Side-chain replacements in a nanobody modeled against LSm1

The target is the U6 snRNA-associated Sm-like protein LSm1 from Rhabditida.

Target sequence: MELPDPYLAGAVSLLESLGKKVIVQLRDSRTLIGILSSIDQFGNLVLDETIERIHVDKCYGDIPRGVFLIRGENVVLTGEIDETKKVDLKEVDVTEILNMQQEKIEEKKAEIERRVKILADKGYNISEEKMRYSELLLEDIY

Starting nanobody, numbered sequentially rather than by an antibody scheme: QVQLVESGGGLVQAGGSLRLSCAASGSFFDYGLIGWYRQAPGKQRELVAAILTPTSESYADSVKGRFTLSRDNAKNTVYLQMNSLKPEDTAVYYCNVIDPWDYWGQGTQVTVSS

Modelled complex:
């Protein structure tokens, strides 16, 4: 049976990755890396020895998450990870990467607040939450 | 997004101890990373201790060996035991999920006098 290429590539790739270390990107932009231990008929994943990898500037840090269940509807991207390849990023510890992330998000919150005020002065009423998700790019999707 | 309520702050002499409590509502607590943050006047809020998994924790270097996390899952409560307190530990302490987009509560004031 010949399936459409998108379905075949997706389904076959995931099945071939059982027991292997995979990278999963979620709809909320989180990146998870772990051993793919199961896939169910709805595309839900279970990862073992999972870390959440956070990138800030040229640094990254890994948060241990353990056994992690991922709802299939939240998966944006999957791939196998090749740990033999070097990355041009500096690893920092969990507390440091989380604090770096918080600083970046606080900067973004301030920018969003400023943009909402500018738009409000021009007669547009956009909530900070909608502006956060849009980041100008989401308006091109709708 | 779960609301967490902090308590247990106060005034203590340097070298003293305090135990902060963080009470959670709802079942969200079971799946979230929980962190204790602090913010001194004029400084950015910083994460000082975090529960990462049911059996693992992380601490900032400035508090390692002095602060200890514990949890009571039956009460949906996380505790931060703070020993050997220093004036530098003076701050408003917050308990929150580790999600930089969440809003912050009022916190609990810890003041360490020299």
């Amino acid at each position: 049976m010949e399936l459409p290429d998108p379905y075949l590539a997706g389904a076959v790739s995931l099945l071939e990755s059982l027991g292997k270390k995979v990278i999963v990107q979620l709809r909320d932009s989180r990146t998870l890396i772990g051993i793919l231990s199961s896939i169910d008929q709805f595309g839900n994943l279970v990862l073992d020895e999972t870390i959440e990898r956070i990138h800030v500037d040229k640094c990254y840090g890994d948060i241990p998450r353990g056994v992690f269940l991922i709802r299939g509807e939240n998966v944006v991207l999957t791939g196998e990870i090749d740990e033999t390849k070097k990355v041009d990023l500096k690893e920092v510890d969990v507390t440091e990467i989380l604090n770096m992330q918080q600083e970046k998000i606080e900067e973004k919150k301030a920018e969003i607040e400023r943009r909402v005020k500018i738009l409000a002065d021009k007669g547009y009423n956009i909530s900070e939450e909608k502006m956060r998700y849009s980041e100008l790019l989401l308006e091109d999707i709708y | 997004q779960v609301q967490l309520v902090e308590s247990g702050g106060g005034l203590v002499q340097a070298g003293g101890s305090l135990r902060l409590s963080c009470a959670a509502s709802g079942s969200f607590f079971d799946y979230g990373l929980i962190g204790w943050y602090r913010q001194a006047p004029g400084k950015q809020r910083e994460l000082v201790a975090a529960i990462l998994t049911p059996t693992s924790e992380s601490y900032a270097d400035s508090v390692k060996g002095r602060f200890t996390l514990s949890r009571d899952n039956a009460k949906n409560t996380v505790y931060l035991q703070m020993n050997s307190l220093k004036p530098e530990d003076t701050a408003v302490y917050y308990c929150n999920v580790i999600d930089p987009w969440d809003y912050w509560g009022q916190g609990t004031q810890v003041t360490v006098s020299s």

All structures and binding outcomes here are predictions from modeled interfaces, not measurements.

The first design combines S58D in the binder's CDR2 with W101G in CDR3. S58 contacts target V94 and hydrogen-bonds to T95, while W101 lies against target I105, K108, K109, I112 and R132. The pair produces weaker predicted binding, and the nanobody has no reliable placement. Losing the broad tryptophan surface is a plausible cause, although the aspartate may contribute.

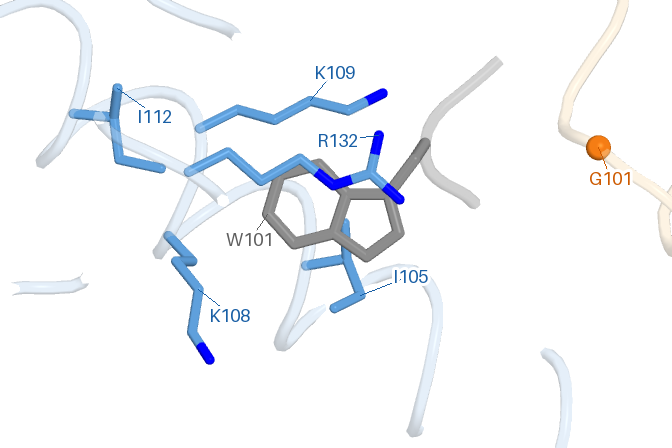
W101G on the earlier pose near target I105, K109 and I112, with the old side chain gray, the new residue orange and target residues blue. In every panel, a dashed line is a polar contact in that particular model; only those that persist from model to model count as bonds in the text.

The next design carries P100Y and W101L, exchanging the same tryptophan and a proline that touches target Q101, Q102 and I105 and makes a backbone hydrogen bond to K109. Swapped into the running best, these replacements are predicted to impair binding. No dependable pose emerges, possibly because CDR3 loses both rigidity and its largest side chain.

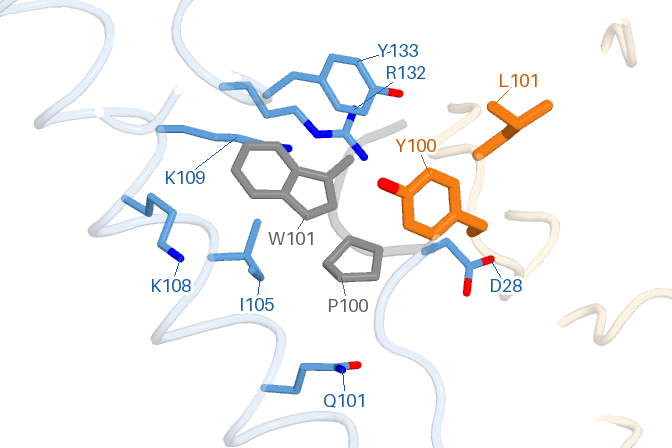
P100Y and W101L on the earlier pose, with target Q101, I105 and K109.

T53L and S58V remove two CDR2 hydroxyls, one from a residue resting on target R65 and the other from the hydrogen-bond partner of target T95. Against the running best, modeled binding is weaker. The placement is uncertain, so contacts cannot explain the loss.

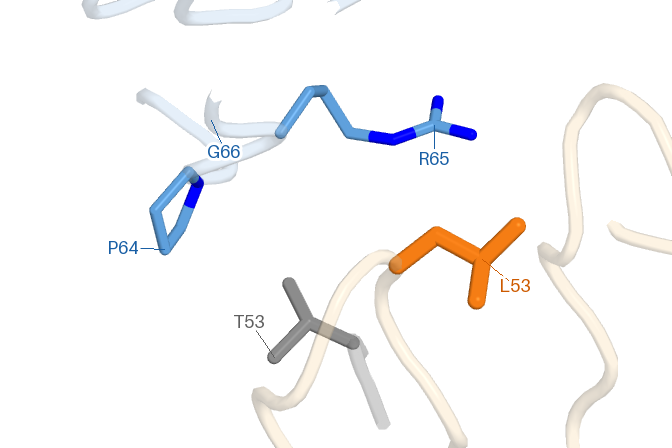
T53L beside target P64, R65 and G66.

L52Y and S58R enlarge CDR2 residues that touch target P64 and V94, and V94 and T95, respectively. Compared with the running best, this binder shows a loss of predicted affinity. Its position is unresolved; the larger side chains may crowd their shared patch.

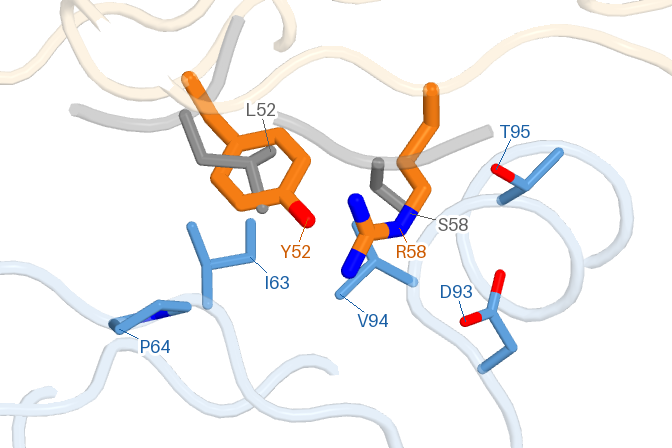
L52Y and S58R near target P64, V94 and T95.

T53P replaces the threonine against target R65, and W101F shrinks the ring lying along the target's I105 helix. The result is weaker computed binding, without a trustworthy pose. Proline could distort CDR2, or phenylalanine could cover too little of the helix.

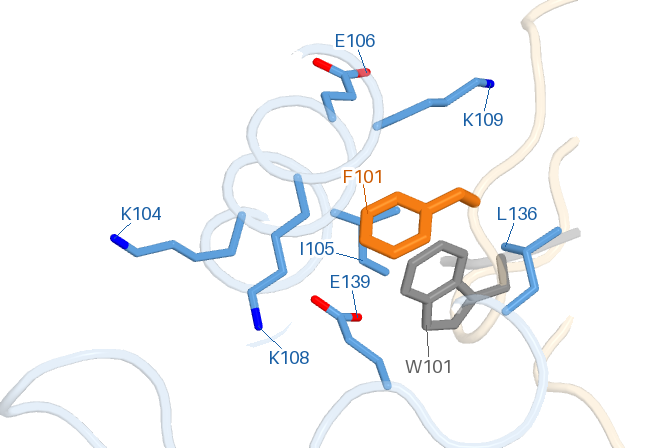
W101F near target I105, K108 and K109.

T53F, S58I and P100R alter residues contacting target R65, the V94–T95 pair and the I105 helix, respectively. Introduced into the running best, they are expected to impair binding. The model gives no reliable arrangement, and their effects cannot be separated.

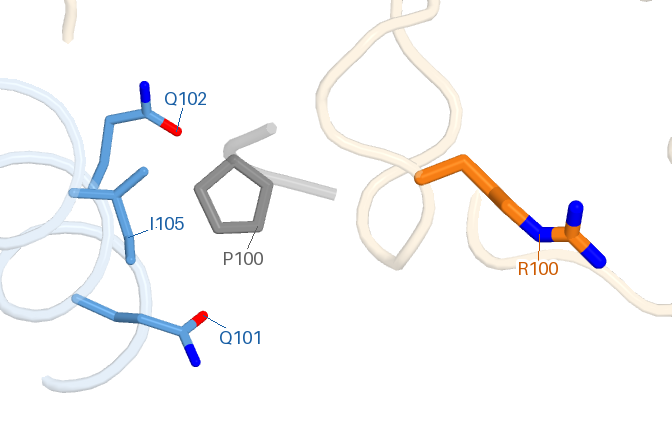
P100R on the earlier pose, with target Q101, Q102 and I105.

Y31W changes a CDR1 residue that grazes target R65, while L52P and S58G change the two residues against target V94. Predicted binding is weaker than for the running best. No clear pose results, and adding both proline and glycine may disturb the shape of CDR2.

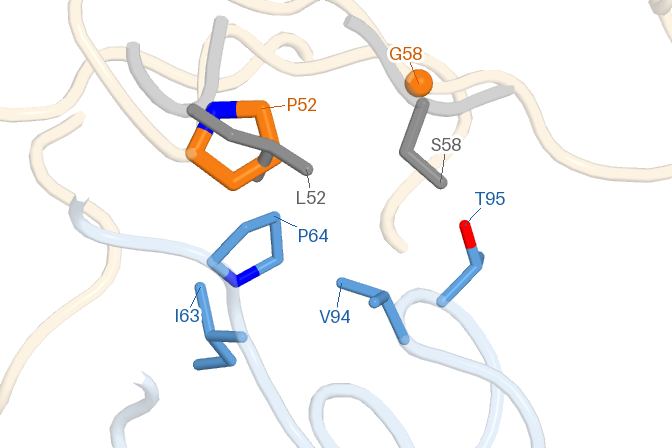
L52P and S58G on the earlier pose, near target P64, V94 and T95.

L33N replaces a CDR1 leucine lying against target I63 and R65, and S58G removes the serine bonded to target T95. This binder shows essentially no change in predicted affinity, so the starting design remains the running best. It docks differently, with N33 brushing target H55 and G58 brushing target L77, T78 and G79. The tie therefore says little about the original site.

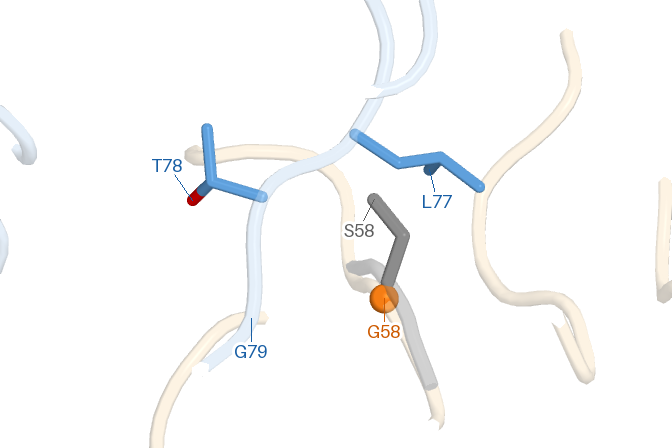
S58G near target L77, T78 and G79, with the old binder laid onto the new pose.

L52K puts a charge where leucine meets target P64 and V94, and P100V replaces the proline on the target's I105 helix. Together they produce weaker modeled binding. There is no secure pose to interpret, although lysine may be ill suited to that nonpolar patch.

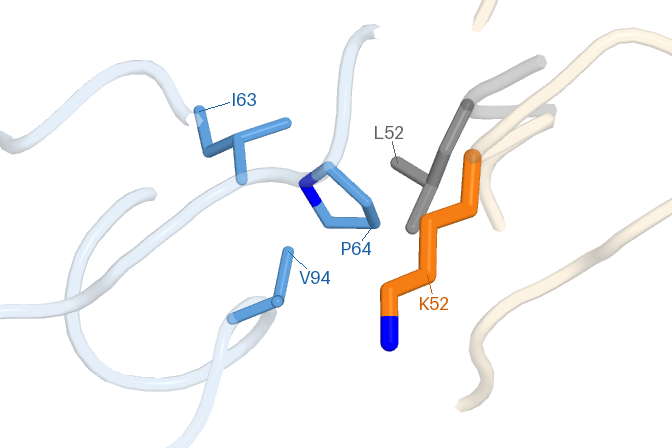
L52K on the earlier pose, with target I63, P64 and V94.

Another design combines L33D, T53S and S58L. Beforehand, L33 touches target I63 and R65, T53 also touches that arginine, and S58 meets target V94 and T95. Swapped into the running best, the three replacements greatly boost predicted binding and are carried forward. Target R65 now receives a salt bridge from binder D33, a backbone hydrogen bond from S53 and packing from P54. Binder L58 rests on target V94 and T95 without the former hydrogen bond, while binder L52 leaves target P64 and V94. Pairing the arginine with a carboxylate probably helps, as may the nonpolar cover over the valine, but no replacement is tested alone.

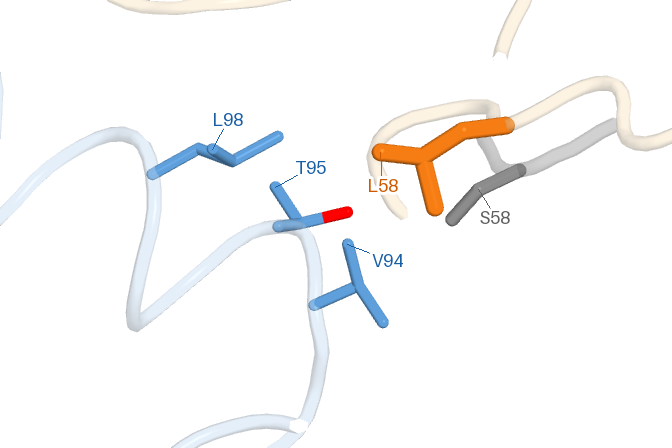
S58L beside target V94, T95 and L98.

L58H replaces that new leucine on target V94 and T95, and Y103T shortens a CDR3 residue that only skims target K109 and E128. Against the running best, predicted binding is stronger, and both are kept. H58 retains contact with target V94, while T103 has no persistent partner. These contacts do not explain the gain.

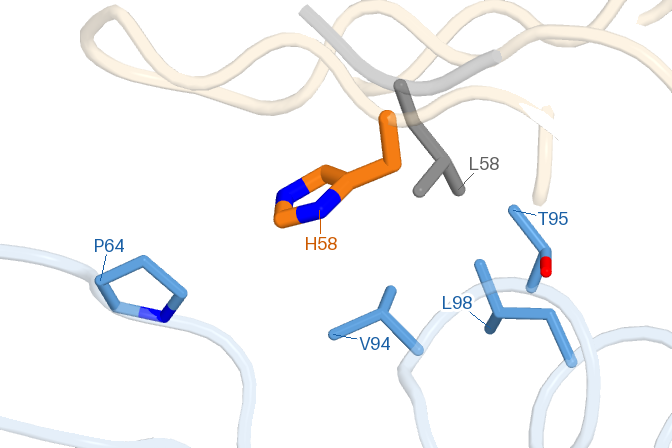
L58H near target P64, V94, T95 and L98.

P100R and D102S both lie in CDR3. In the running best, P100 touches target I105 and makes a backbone hydrogen bond to target K109, which D102 scarcely reaches. The binder carrying both shows a gain in predicted affinity and becomes the running best. R100 keeps target I105, extends to L138 and Y142, and hydrogen-bonds to the L138 backbone. Binder S102 takes over the backbone bond to target K109. Arginine's reach plausibly adds a foothold near the target's C-terminus. P100R also appeared in a weaker design, so its surroundings seem to matter.

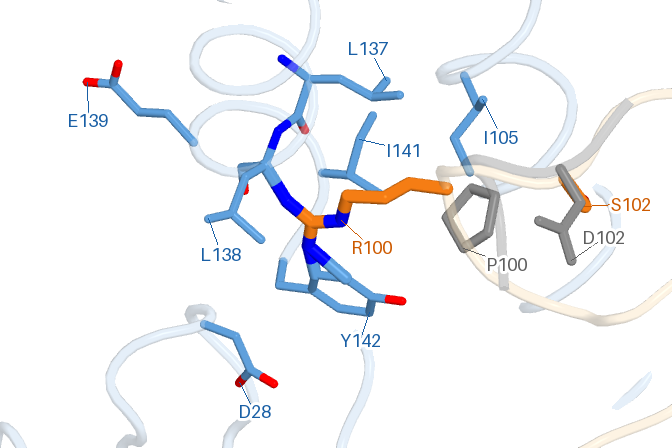
P100R and D102S with target I105, L138 and Y142.

D33N and P54S change the salt-bridge partner of target R65 and the proline resting against it. They produce much weaker predicted binding. The pose shifts, N33 only grazes the arginine, and S54 has no lasting contact. Binder S53 and R100 lose their hydrogen bonds, although L52 and H58 gain others, and binder D99 approaches the like-charged target E52. Asparagine resembles aspartate in shape but is neutral, which makes the lost charge pair a likely contributor.

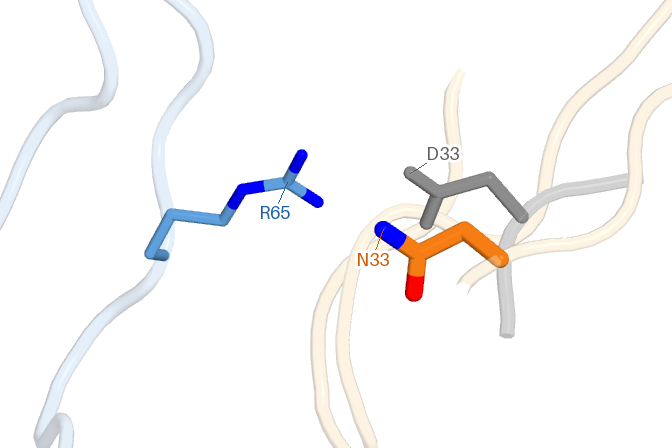
D33N beside target R65.

G32D adds a charge at a CDR1 position with no stable contact, and I98Y enlarges a CDR3 residue lying on target L98. Placed in the running best, they impair computed binding. D32 finds no partner. Y98 keeps target L98 and hydrogen-bonds to Q101, but binder R100 loses its bond to the target L138 backbone, which may outweigh the additions.

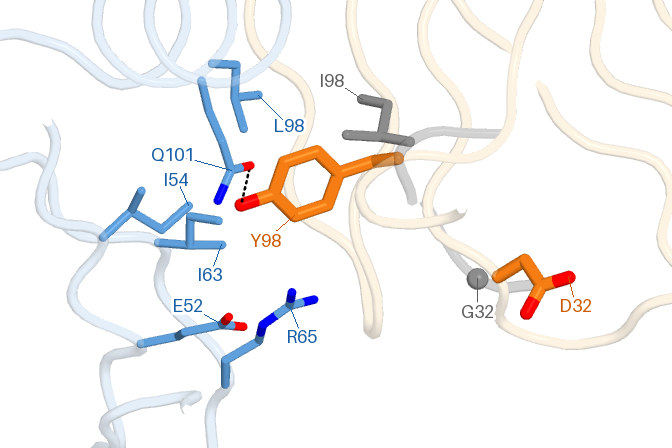
I98Y and G32D with target E52, R65, L98 and Q101.

G32D is next combined with D33N and S56T. Of the original residues, G32 has no regular partner, D33 pairs with target R65, and S56 lightly touches target P64. Relative to the running best, modeled binding is far weaker. In a shifted pose, neither D32 nor N33 holds a contact, and T56 only brushes target P64 and R65. Binder P54 leaves the arginine and R100 loses its hydrogen bond, despite new contacts from binder H58 and W101. The missing salt bridge is again a likely cause.

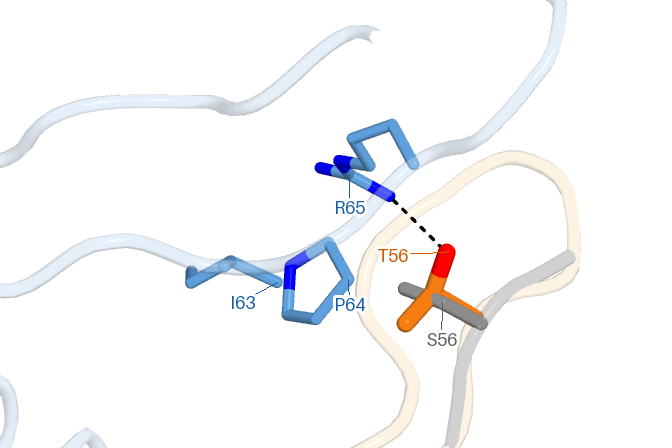
S56T near target I63, P64 and R65, with the old binder laid onto the new pose.

G32D and P54S replace the unengaged glycine and the proline against target R65. Compared with the running best, this binder shows a loss of predicted affinity. Neither new residue contacts the target steadily. Binder S53 trades its backbone bond to target R65 for another hydrogen bond, and binder R100 loses target Y142 and its bond to L138. The decline is smaller than when either replacement accompanies D33N, suggesting that the aspartate is especially important.

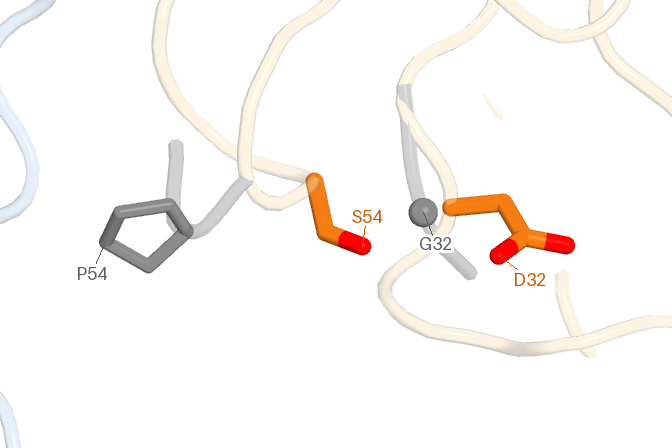
P54S and G32D with the old binder laid onto the new pose and no target residue close enough to draw.

The best design overall carries L33D, T53S, S58H, P100R, D102S and Y103T. It is predicted to bind far better than the start, with moderate confidence in its modeled interface.

Final sequence: QVQLVESGGGLVQAGGSLRLSCAASGSFFDYGDIGWYRQAPGKQRELVAAILSPTSEHYADSVKGRFTLSRDNAKNTVYLQMNSLKPEDTAVYYCNVIDRWSTWGQGTQVTVSS

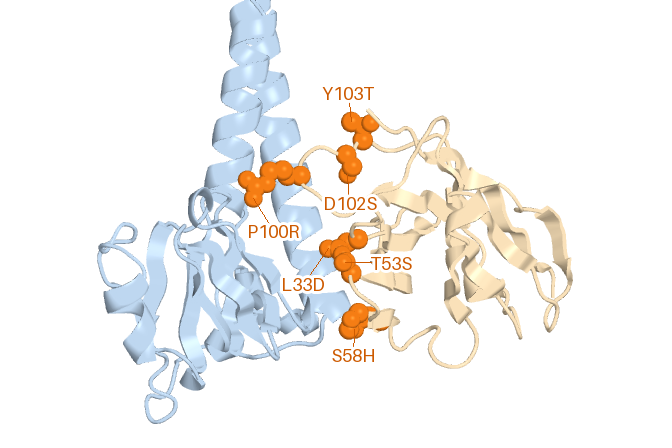
The final complex, with the target pale blue, the binder pale orange and side chains that differ from the start as orange spheres.

The predictions favor a binder that surrounds target R65 with an acidic side chain at position 33, a small residue making a backbone hydrogen bond at 53 and proline at 54. Nonpolar binder residues L47, L52 and I98 cover target L98, and histidine at 58 meets target V94, as leucine also can. In CDR3, the favored combination is a long arginine at 100 reaching target L138 and Y142, with serine at 102 making a backbone bond to target K109. Framework W104 adds contacts with target Q102 and E106.

The predictions most strongly disfavor designs that neutralize binder D33. Designs with aspartate at 32, serine at 54, tyrosine at 98, or any tested replacement of binder L52 or W101 also fare worse, although each of these was examined only alongside other changes.